Nanobody variants against a trypanosomatid prefoldin 5-like protein

A helical surface that mixes charged groups with aromatic and aliphatic side chains poses a chemical problem: a binder must cover the nonpolar patches without stranding their polar neighbors away from water. The site considered here, on a prefoldin 5-like protein from Trypanosomatidae, is such a surface, and the binder is a nanobody (VHH). All structures are modeled, so every effect on binding is a prediction.

Target sequence: MSVNVYQLPIEQLEGLKEQLDNDMRSLGAAYDGLYNGRCRYQDNHDVVDQYRAVCENAAKTEAAQEVLVCMTSSLFVRGTVVPSDKVLVDVGTGYFLEQSMEHAKKYFTSRAAQIKESMDQVEKTIAVKQRQQNQVIDALQQKTLAMQRYREEHGEE

Starting nanobody: EVQLVESGGGLVQPGGSLTLSCAASGSTSVIFIMAWYRQAPGKKRELVAGITYSGRTKYADSVKGRFTISRDNAKNSVYLQMNSLRAEDTAVYYCAVRGFYSDSRPHWGQGTLVTVSS

The predicted pose of the binder on its target:
């Protein structure tokens, strides 16, 4: 913000405060969404390791790992996990790519890092908006105090 | 830099209600995470509820449905409405805040005691 906010009339300051408050709410929501998305990719990385352990144990015991397959919320059937050194990864367009477990982990790590970069950019924007908010709030407080002093000196409200 | 003032603790009968308040002052920074933790005697401090700047909430399973967290961003204040209180809710309740999710250093209040007893 390049305008001297202390020279703005109260009505313009109130409008600017509302605009900045709305901007901060939107940026906060975007930041929260990015954080949750990054966490999901980090969790997916860890789940691949859990799956590897299941596959290794099934190979050692020569026993199929039984699972329940959800058909509906009230109907399940028994199934088995077919051991594999590959997984299917949803890459965000409804397409699944078959990948090795290591390649899938690298994919999830790369996506988490990309989201971290976006989070850093949003944080910088938030910092700028926060400084603008603080200036507007301070300017409003100064004008409110000046108005109160005028009313006290002249017997008005 | 941030100062946290908790209030609203006290003695209450089982089934009763309390509202905890925490106001953050001395900072002009955005507070992204505001939360309530509690610590019963001889136990580790545990998360009770958290709320983000945009209003997304998280609750411990033991309080879900009974406690409601809310915040007022204009006042930098967080509230915990505690209903249907039980003896196991007895603890010192701490307010905590963080500026960003990447900030690993939360600021803590001094705590307010909640005692649930007949």
């Amino acid at each position: 913000m390049s305008v001297n906010v202390y020279q703005l009339p109260i009505e313009q300051l109130e409008g600017l405060k509302e605009q900045l408050d709305n901007d901060m709410r939107s940026l906060g929501a975007a930041y929260d969404g990015l954080y949750n998305g990054r966490c999901r990719y980090q969790d997916n990385h860890d789940v691949v390791d859990q799956y590897r352990a299941v596959c290794e144990n099934a190979a050692k015991t020569e026993a199929a790992q039984e699972v329940l397959v959800c058909m509906t919320s009230s109907l399940f059937v028994r199934g088995t996990v077919v051991p594999s050194d590959k997984v299917l990864v949803d890459v965000g367009t409804g397409y699944f790519l078959e990948q090795s477990m290591e390649h899938a982990k690298k994919y999830f790590t790369s996506r988490a890092a990309q989201i971290k970069e976006s989070m850093d950019q949003v944080e910088k924007t938030i910092a700028v908006k926060q400084r603008q908010q603080n200036q507007v709030i301070d300017a409003l407080q100064q004008k409110t105090l000046a108005m109160q002093r005028y009313r006290e000196e002249h017997g008005e409200e | 830099e941030v100062q946290l003032v908790e209030s609203g603790g006290g003695l209450v009968q089982p089934g009763g209600s309390l509202t905890l308040s925490c106001a953050a002052s001395g900072s002009t920074s955005v507070i992204f995470i505001m939360a309530w933790y509690r610590q019963a005697p001889g136990k580790k401090r545990e998360l009770v509820a958290g709320i983000t700047y945009s209003g997304r909430t998280k609750y411990a399973d033991s309080v879900k449905g009974r406690f409601t967290i809310s915040r007022d961003n204009a006042k930098n204040s967080v509230y915990l409405q505690m209903n249907s209180l039980r003896a196991e809710d007895t603890a010192v309740y701490y307010c905590a805040v963080r500026g960003f999710y990447s900030d690993s250093r939360p600021h803590w209040g001094q705590g307010t005691l909640v005692t649930v007893s007949s």

Numbering runs sequentially along each chain and follows no antibody scheme. In the starting model, Val30 in the binder's CDR1 loop rests against target Met24 and Gln130. In CDR2, Thr52 and Ser54 hydrogen-bond to target Asp32, and Tyr53 meets target Met24. In CDR3, Phe100 and Tyr101 both lie against target Tyr31, and Ser102 hydrogen-bonds to target Glu123. Each design is compared with the baseline, the best sequence up to that point.

1. Ser102Asn replaces the CDR3 serine that hydrogen-bonds to target Glu123. Against the baseline, the variant is predicted to bind more weakly. It cannot be placed reliably on the target, so its contacts are unknown. The longer amide may fit poorly where a short hydroxyl reaches the carboxylate. Ser102 stays.

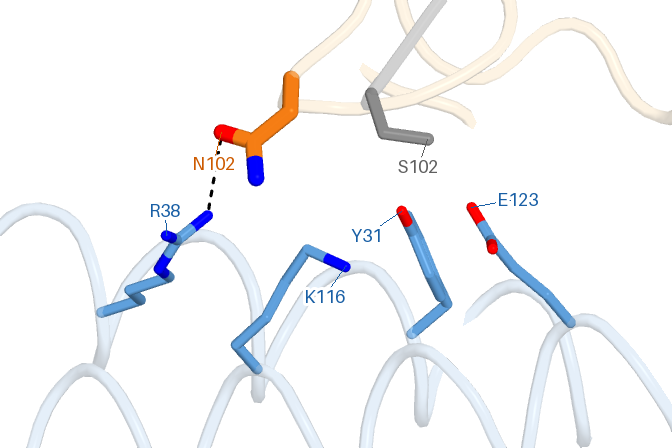
Ser102Asn, with the old side chain in gray, the new one in orange, and target Tyr31, Arg38, Lys116 and Glu123 in blue. Throughout, dashed lines are the polar contacts of just the one model drawn; some don't hold up in repeat predictions, and the text doesn't count them.

2. Arg56Gln removes a positive charge from CDR2, where the arginine only grazes target Asp32, Gly33 and Asn36. This binder is expected to bind about as strongly as the baseline. Its modeled position is uncertain, but the result suggests that the charge contributes little here. The baseline keeps Arg56.

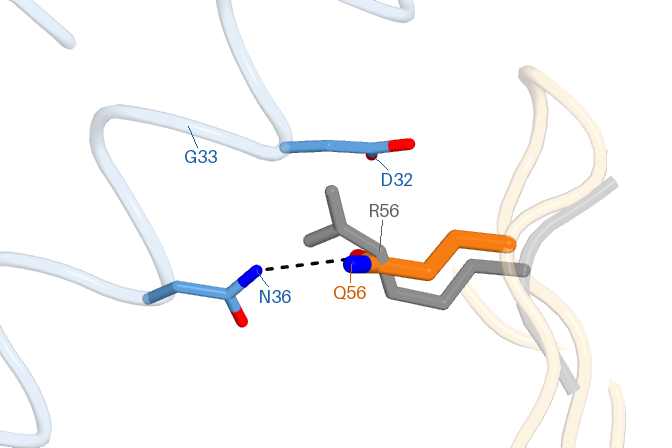
Arg56Gln beside target Asp32, Gly33 and Asn36.

3. Phe32Tyr adds a hydroxyl to a CDR1 ring that has no consistent contact with the target. As a result, predicted affinity increases greatly. Binder Tyr32 lies against target Tyr31, Asp32 and Tyr35 and hydrogen-bonds to that aspartate, although the bond from binder Ser102 to target Glu123 disappears. The hydroxyl probably anchors the ring by donating to the carboxylate, holding it beside the target's aromatic side chains. This design becomes the baseline.

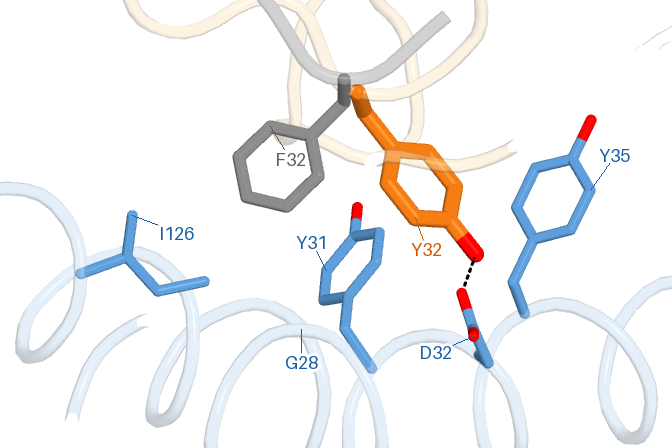
Phe32Tyr with target Gly28, Tyr31, Asp32, Tyr35 and Ile126.

4. Tyr32Glu puts a carboxylate in place of the ring that touches target Tyr31 and Tyr35 and bonds to target Asp32. For this variant, computed affinity falls far below the baseline. No dependable arrangement of the complex emerges. Glutamate lacks both the aromatic surface and the hydrogen-bond donor, and it would probably repel the aspartate. Tyr32 is retained.

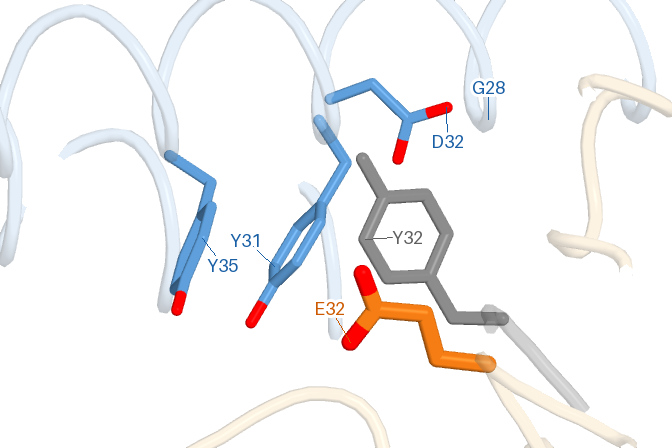
Tyr32Glu with target Gly28, Tyr31, Asp32 and Tyr35.

5. Val30Ile enlarges a CDR1 residue that touches target Met24 and Gln130 and bonds to the latter through its backbone. Carrying it, the binder forms a modeled interaction that roughly matches that of the baseline. Isoleucine meets the same residues and binder Ser54 gains contact with target Gly28, while the backbone bonds from binder positions 28 and 30 to target Gln130 drop out. Either branched side chain seems adequate for this patch, and Val30 stays.

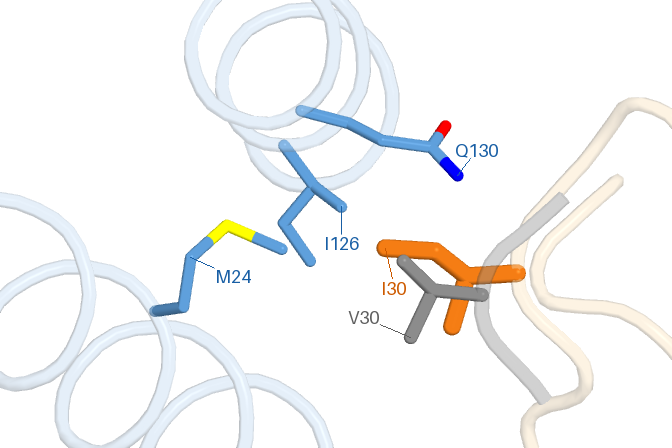
Val30Ile near target Met24, Ile126 and Gln130.

6. Thr28Ala trims a CDR1 residue whose backbone hydrogen-bonds to target Gln130. Variant and baseline are predicted to bind about equally. Alanine makes only glancing contact with that glutamine, suggesting that neither the bond nor the threonine side chain matters much. The replacement is not carried forward.

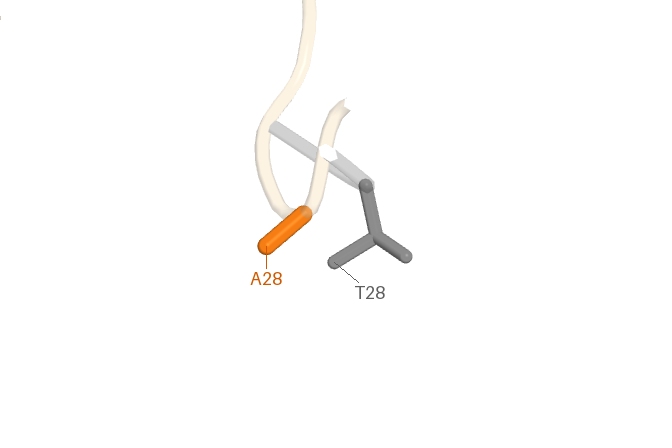
Thr28Ala, with no target residue close enough to be drawn.

7. Ser54Gly removes the CDR2 side chain that sits against target Ala29 and hydrogen-bonds to target Asp32. This binder is expected to bind more weakly than the baseline. Glycine merely skims target Gly28, Ala29 and Asp32. Binder Phe100 gains contact with target Glu123, but CDR1 loses its backbone bonds to target Gln130 and the contact of its Ile33 with target Tyr35. The missing hydroxyl is the likeliest cause, perhaps together with a more flexible loop. Ser54 stays.

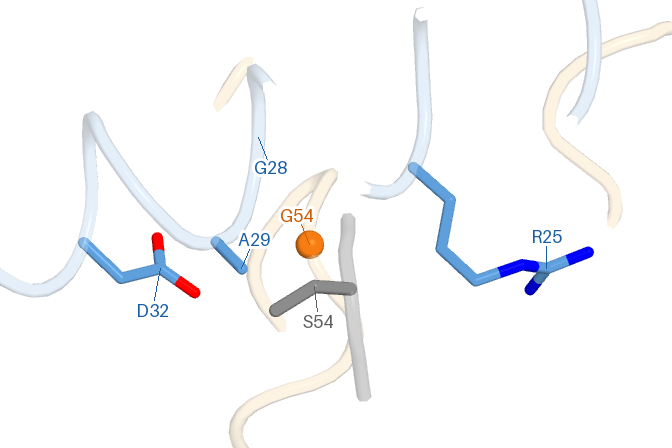
Ser54Gly alongside target Arg25, Gly28, Ala29 and Asp32.

8. Tyr101Asn exchanges a CDR3 ring, which in the current baseline leans on target Glu123, for a small amide. With this replacement, predicted affinity increases. Asn101 itself hardly reaches target Tyr31 and Glu123. However, binder Ser102 now touches target Lys116, and binder Asp103 forms salt bridges with target Arg38 and Lys116. The benefit may be indirect, with the smaller residue letting the loop settle near these positive charges. This design becomes the baseline.

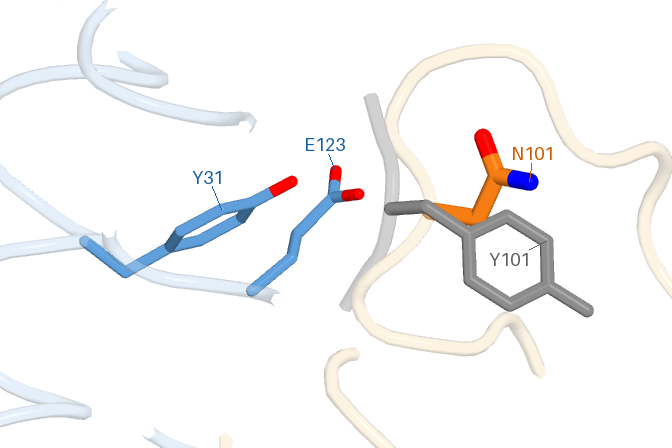
Tyr101Asn near target Tyr31 and Glu123.

9. Gly99Leu adds a side chain at a CDR3 position with no persistent target contact. For this variant, computed affinity rises relative to the baseline. Leucine does not consistently touch the target either. Binder Ser102 regains its bond to target Glu123 while losing a bond to target Arg38 and contact with target Lys116. Binder Phe100 loses a backbone bond to target Tyr31, and binder Asp103 comes near the like charge of target Asp120. These mixed changes do not explain the gain, though replacing glycine may restrain the loop. Leu99 is carried into the baseline.

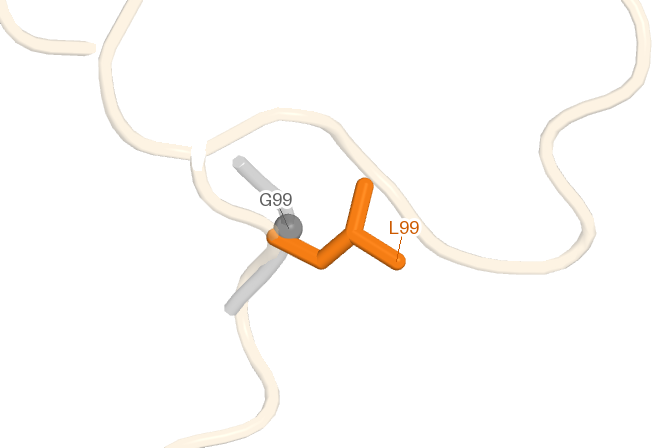
Gly99Leu, with no target residue within drawing range.

10. Arg56Lys keeps the positive charge of a CDR2 residue that now rests against target Asp32. The resulting interaction is predicted to be about as strong as that of the baseline. Lysine only brushes target Asp32 and Asn36. As with glutamine earlier, the guanidinium group appears dispensable. The baseline is unchanged.

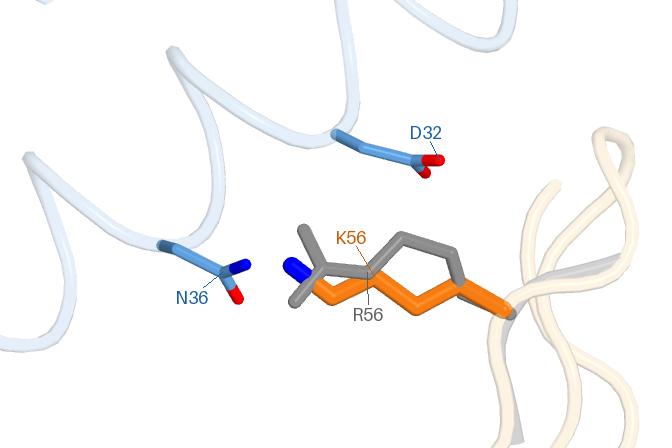
Arg56Lys beside target Asp32 and Asn36.

11. Ser102Arg places a long, positive side chain where serine bonds to target Glu123 through both backbone and hydroxyl. Compared with the baseline, the variant has weaker modeled binding. The arginine lies against target Arg38, bringing like charges together. Binder Asp103 loses its salt bridge to target Lys116, though it also leaves target Asp120, and target Gly28 now meets binder Ser54 instead of Phe100. Repulsion may contribute, but since neutral asparagine also fares worse, the position probably prefers a small hydroxyl. Ser102 is kept.

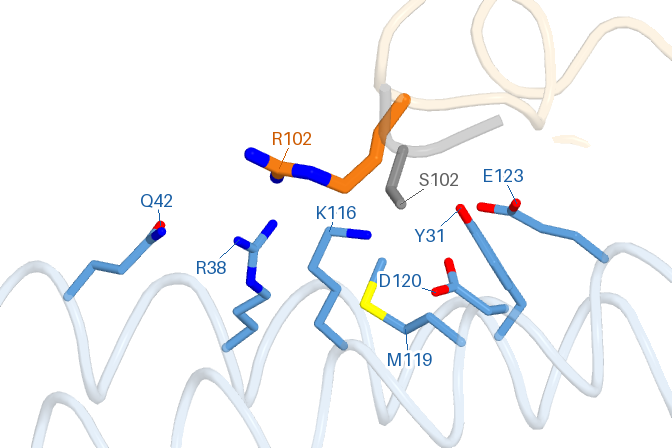
Ser102Arg among target residues including Arg38, Lys116, Asp120 and Glu123.

12. Ser29Arg introduces a charge at a CDR1 position in faint contact with target Gln130. This binder is computed to bind about as well as the baseline. Arginine is just as loosely engaged with that glutamine, so its extra length probably extends into solvent. Ser29 stays.

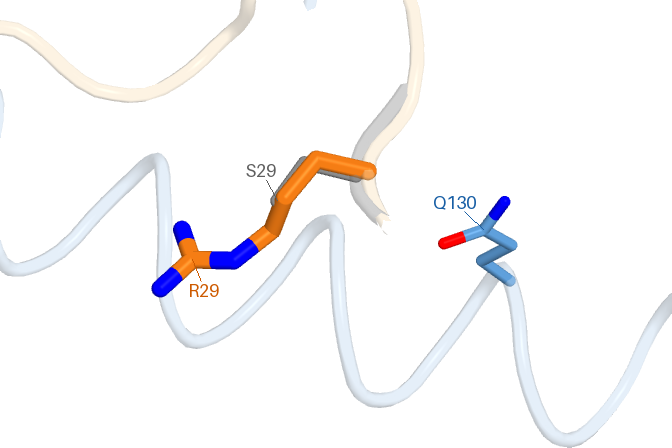
Ser29Arg near target Gln130.

13. Phe100Ala removes the CDR3 ring that sits against target Gly28, Tyr31 and Ile126. As a result, predicted affinity decreases sharply. The variant has no trustworthy placement from which to read contacts. A methyl group presumably cannot cover the nonpolar patch that the ring spans. Phe100 is retained.

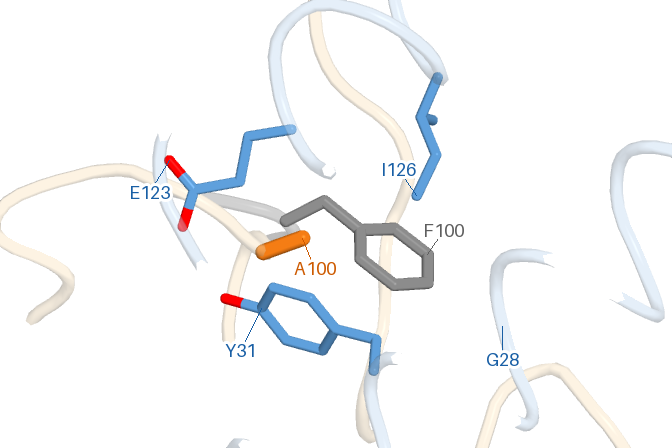
Phe100Ala, with the variant laid onto the earlier design's pose, beside target Gly28, Tyr31, Glu123 and Ile126.

14. Phe100Gly takes away the whole side chain from the same patch of target Gly28, Tyr31 and Ile126. For this variant, modeled affinity falls steeply relative to the baseline. The binder shifts, and the Gly100 backbone bonds to target Arg38. Binder Val30 moves from target Met24 and Gln130 to target Tyr31 and Glu123, binder Tyr53 meets target Gly28, and binder Ile33 leaves target Tyr35. Together with the alanine result, this suggests that the ring helps seat the whole nanobody. The baseline stands.

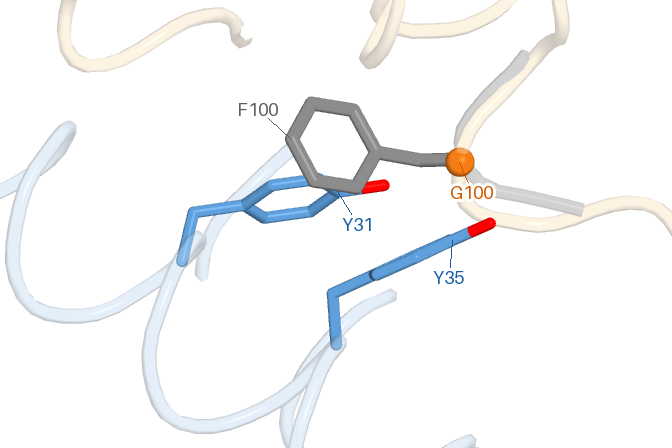
Phe100Gly, with the old binder laid onto the new pose, beside target Tyr31 and Tyr35.

15. Tyr53Ile swaps the CDR2 ring resting on target Met24 for a branched aliphatic group. Carrying it, the binder forms a predicted interaction much weaker than that of the baseline. Isoleucine still touches the methionine, and binder Asp103 gains a salt bridge to target Arg38. However, binder Val30 loses target Met24, binder Phe100 loses target Gly28, and binder Ser102 loses a bond to target Glu123. The flat ring may support the fit of all three loops in a way that hydrophobicity alone cannot. Tyr53 stays.

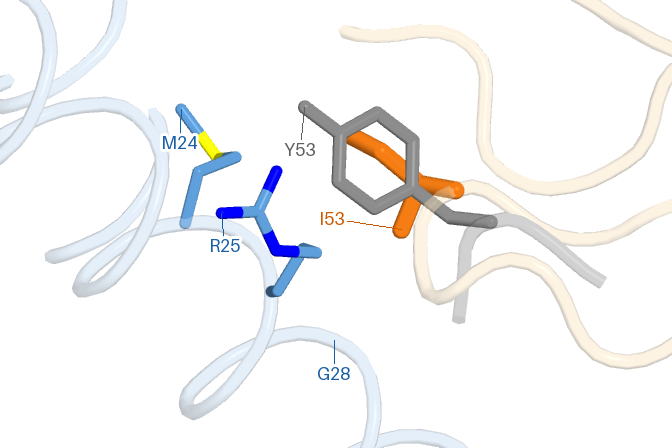
Tyr53Ile with target Met24, Arg25 and Gly28.

The best of the series is design 9, which carries Phe32Tyr/Gly99Leu/Tyr101Asn and is predicted to bind far more strongly than the starting nanobody.

Final sequence: EVQLVESGGGLVQPGGSLTLSCAASGSTSVIYIMAWYRQAPGKKRELVAGITYSGRTKYADSVKGRFTISRDNAKNSVYLQMNSLRAEDTAVYYCAVRLFNSDSRPHWGQGTLVTVSS

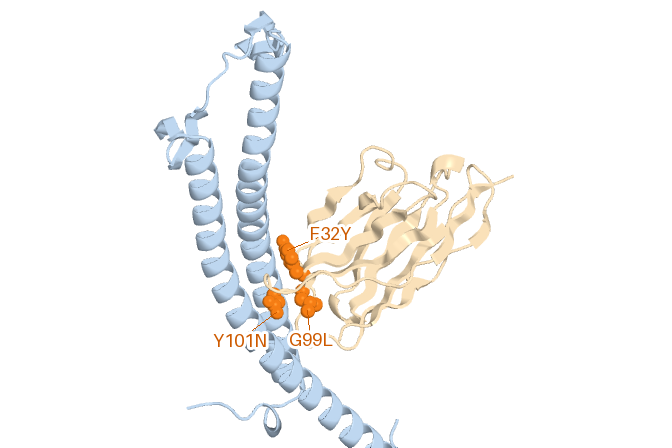
The whole final complex, with the target in pale blue, the binder in pale orange and the side chains of Phe32Tyr/Gly99Leu/Tyr101Asn as orange spheres.

The predictions favor a binder that presents an aromatic ring from each loop: Tyr32 against target Tyr31 and Tyr35, Tyr53 on target Met24, and Phe100 across target Gly28, Tyr31 and Ile126. They also favor hydroxyls facing the target's carboxylates, with binder Tyr32, Thr52 and Ser54 around target Asp32, and binder Ser102 at target Glu123. Within CDR3, asparagine is preferred to tyrosine at 101 and leucine to glycine at 99, apparently through their effects on the loop, whose Asp103 pairs with target Lys116. Valine and isoleucine serve equally at binder position 30, and positions 28, 29 and 56 tolerate the replacements tried without benefit. The models argue against giving the binder an acid at 32, a tiny residue at 100, isoleucine at 53, glycine at 54, or a larger amide or cation at 102.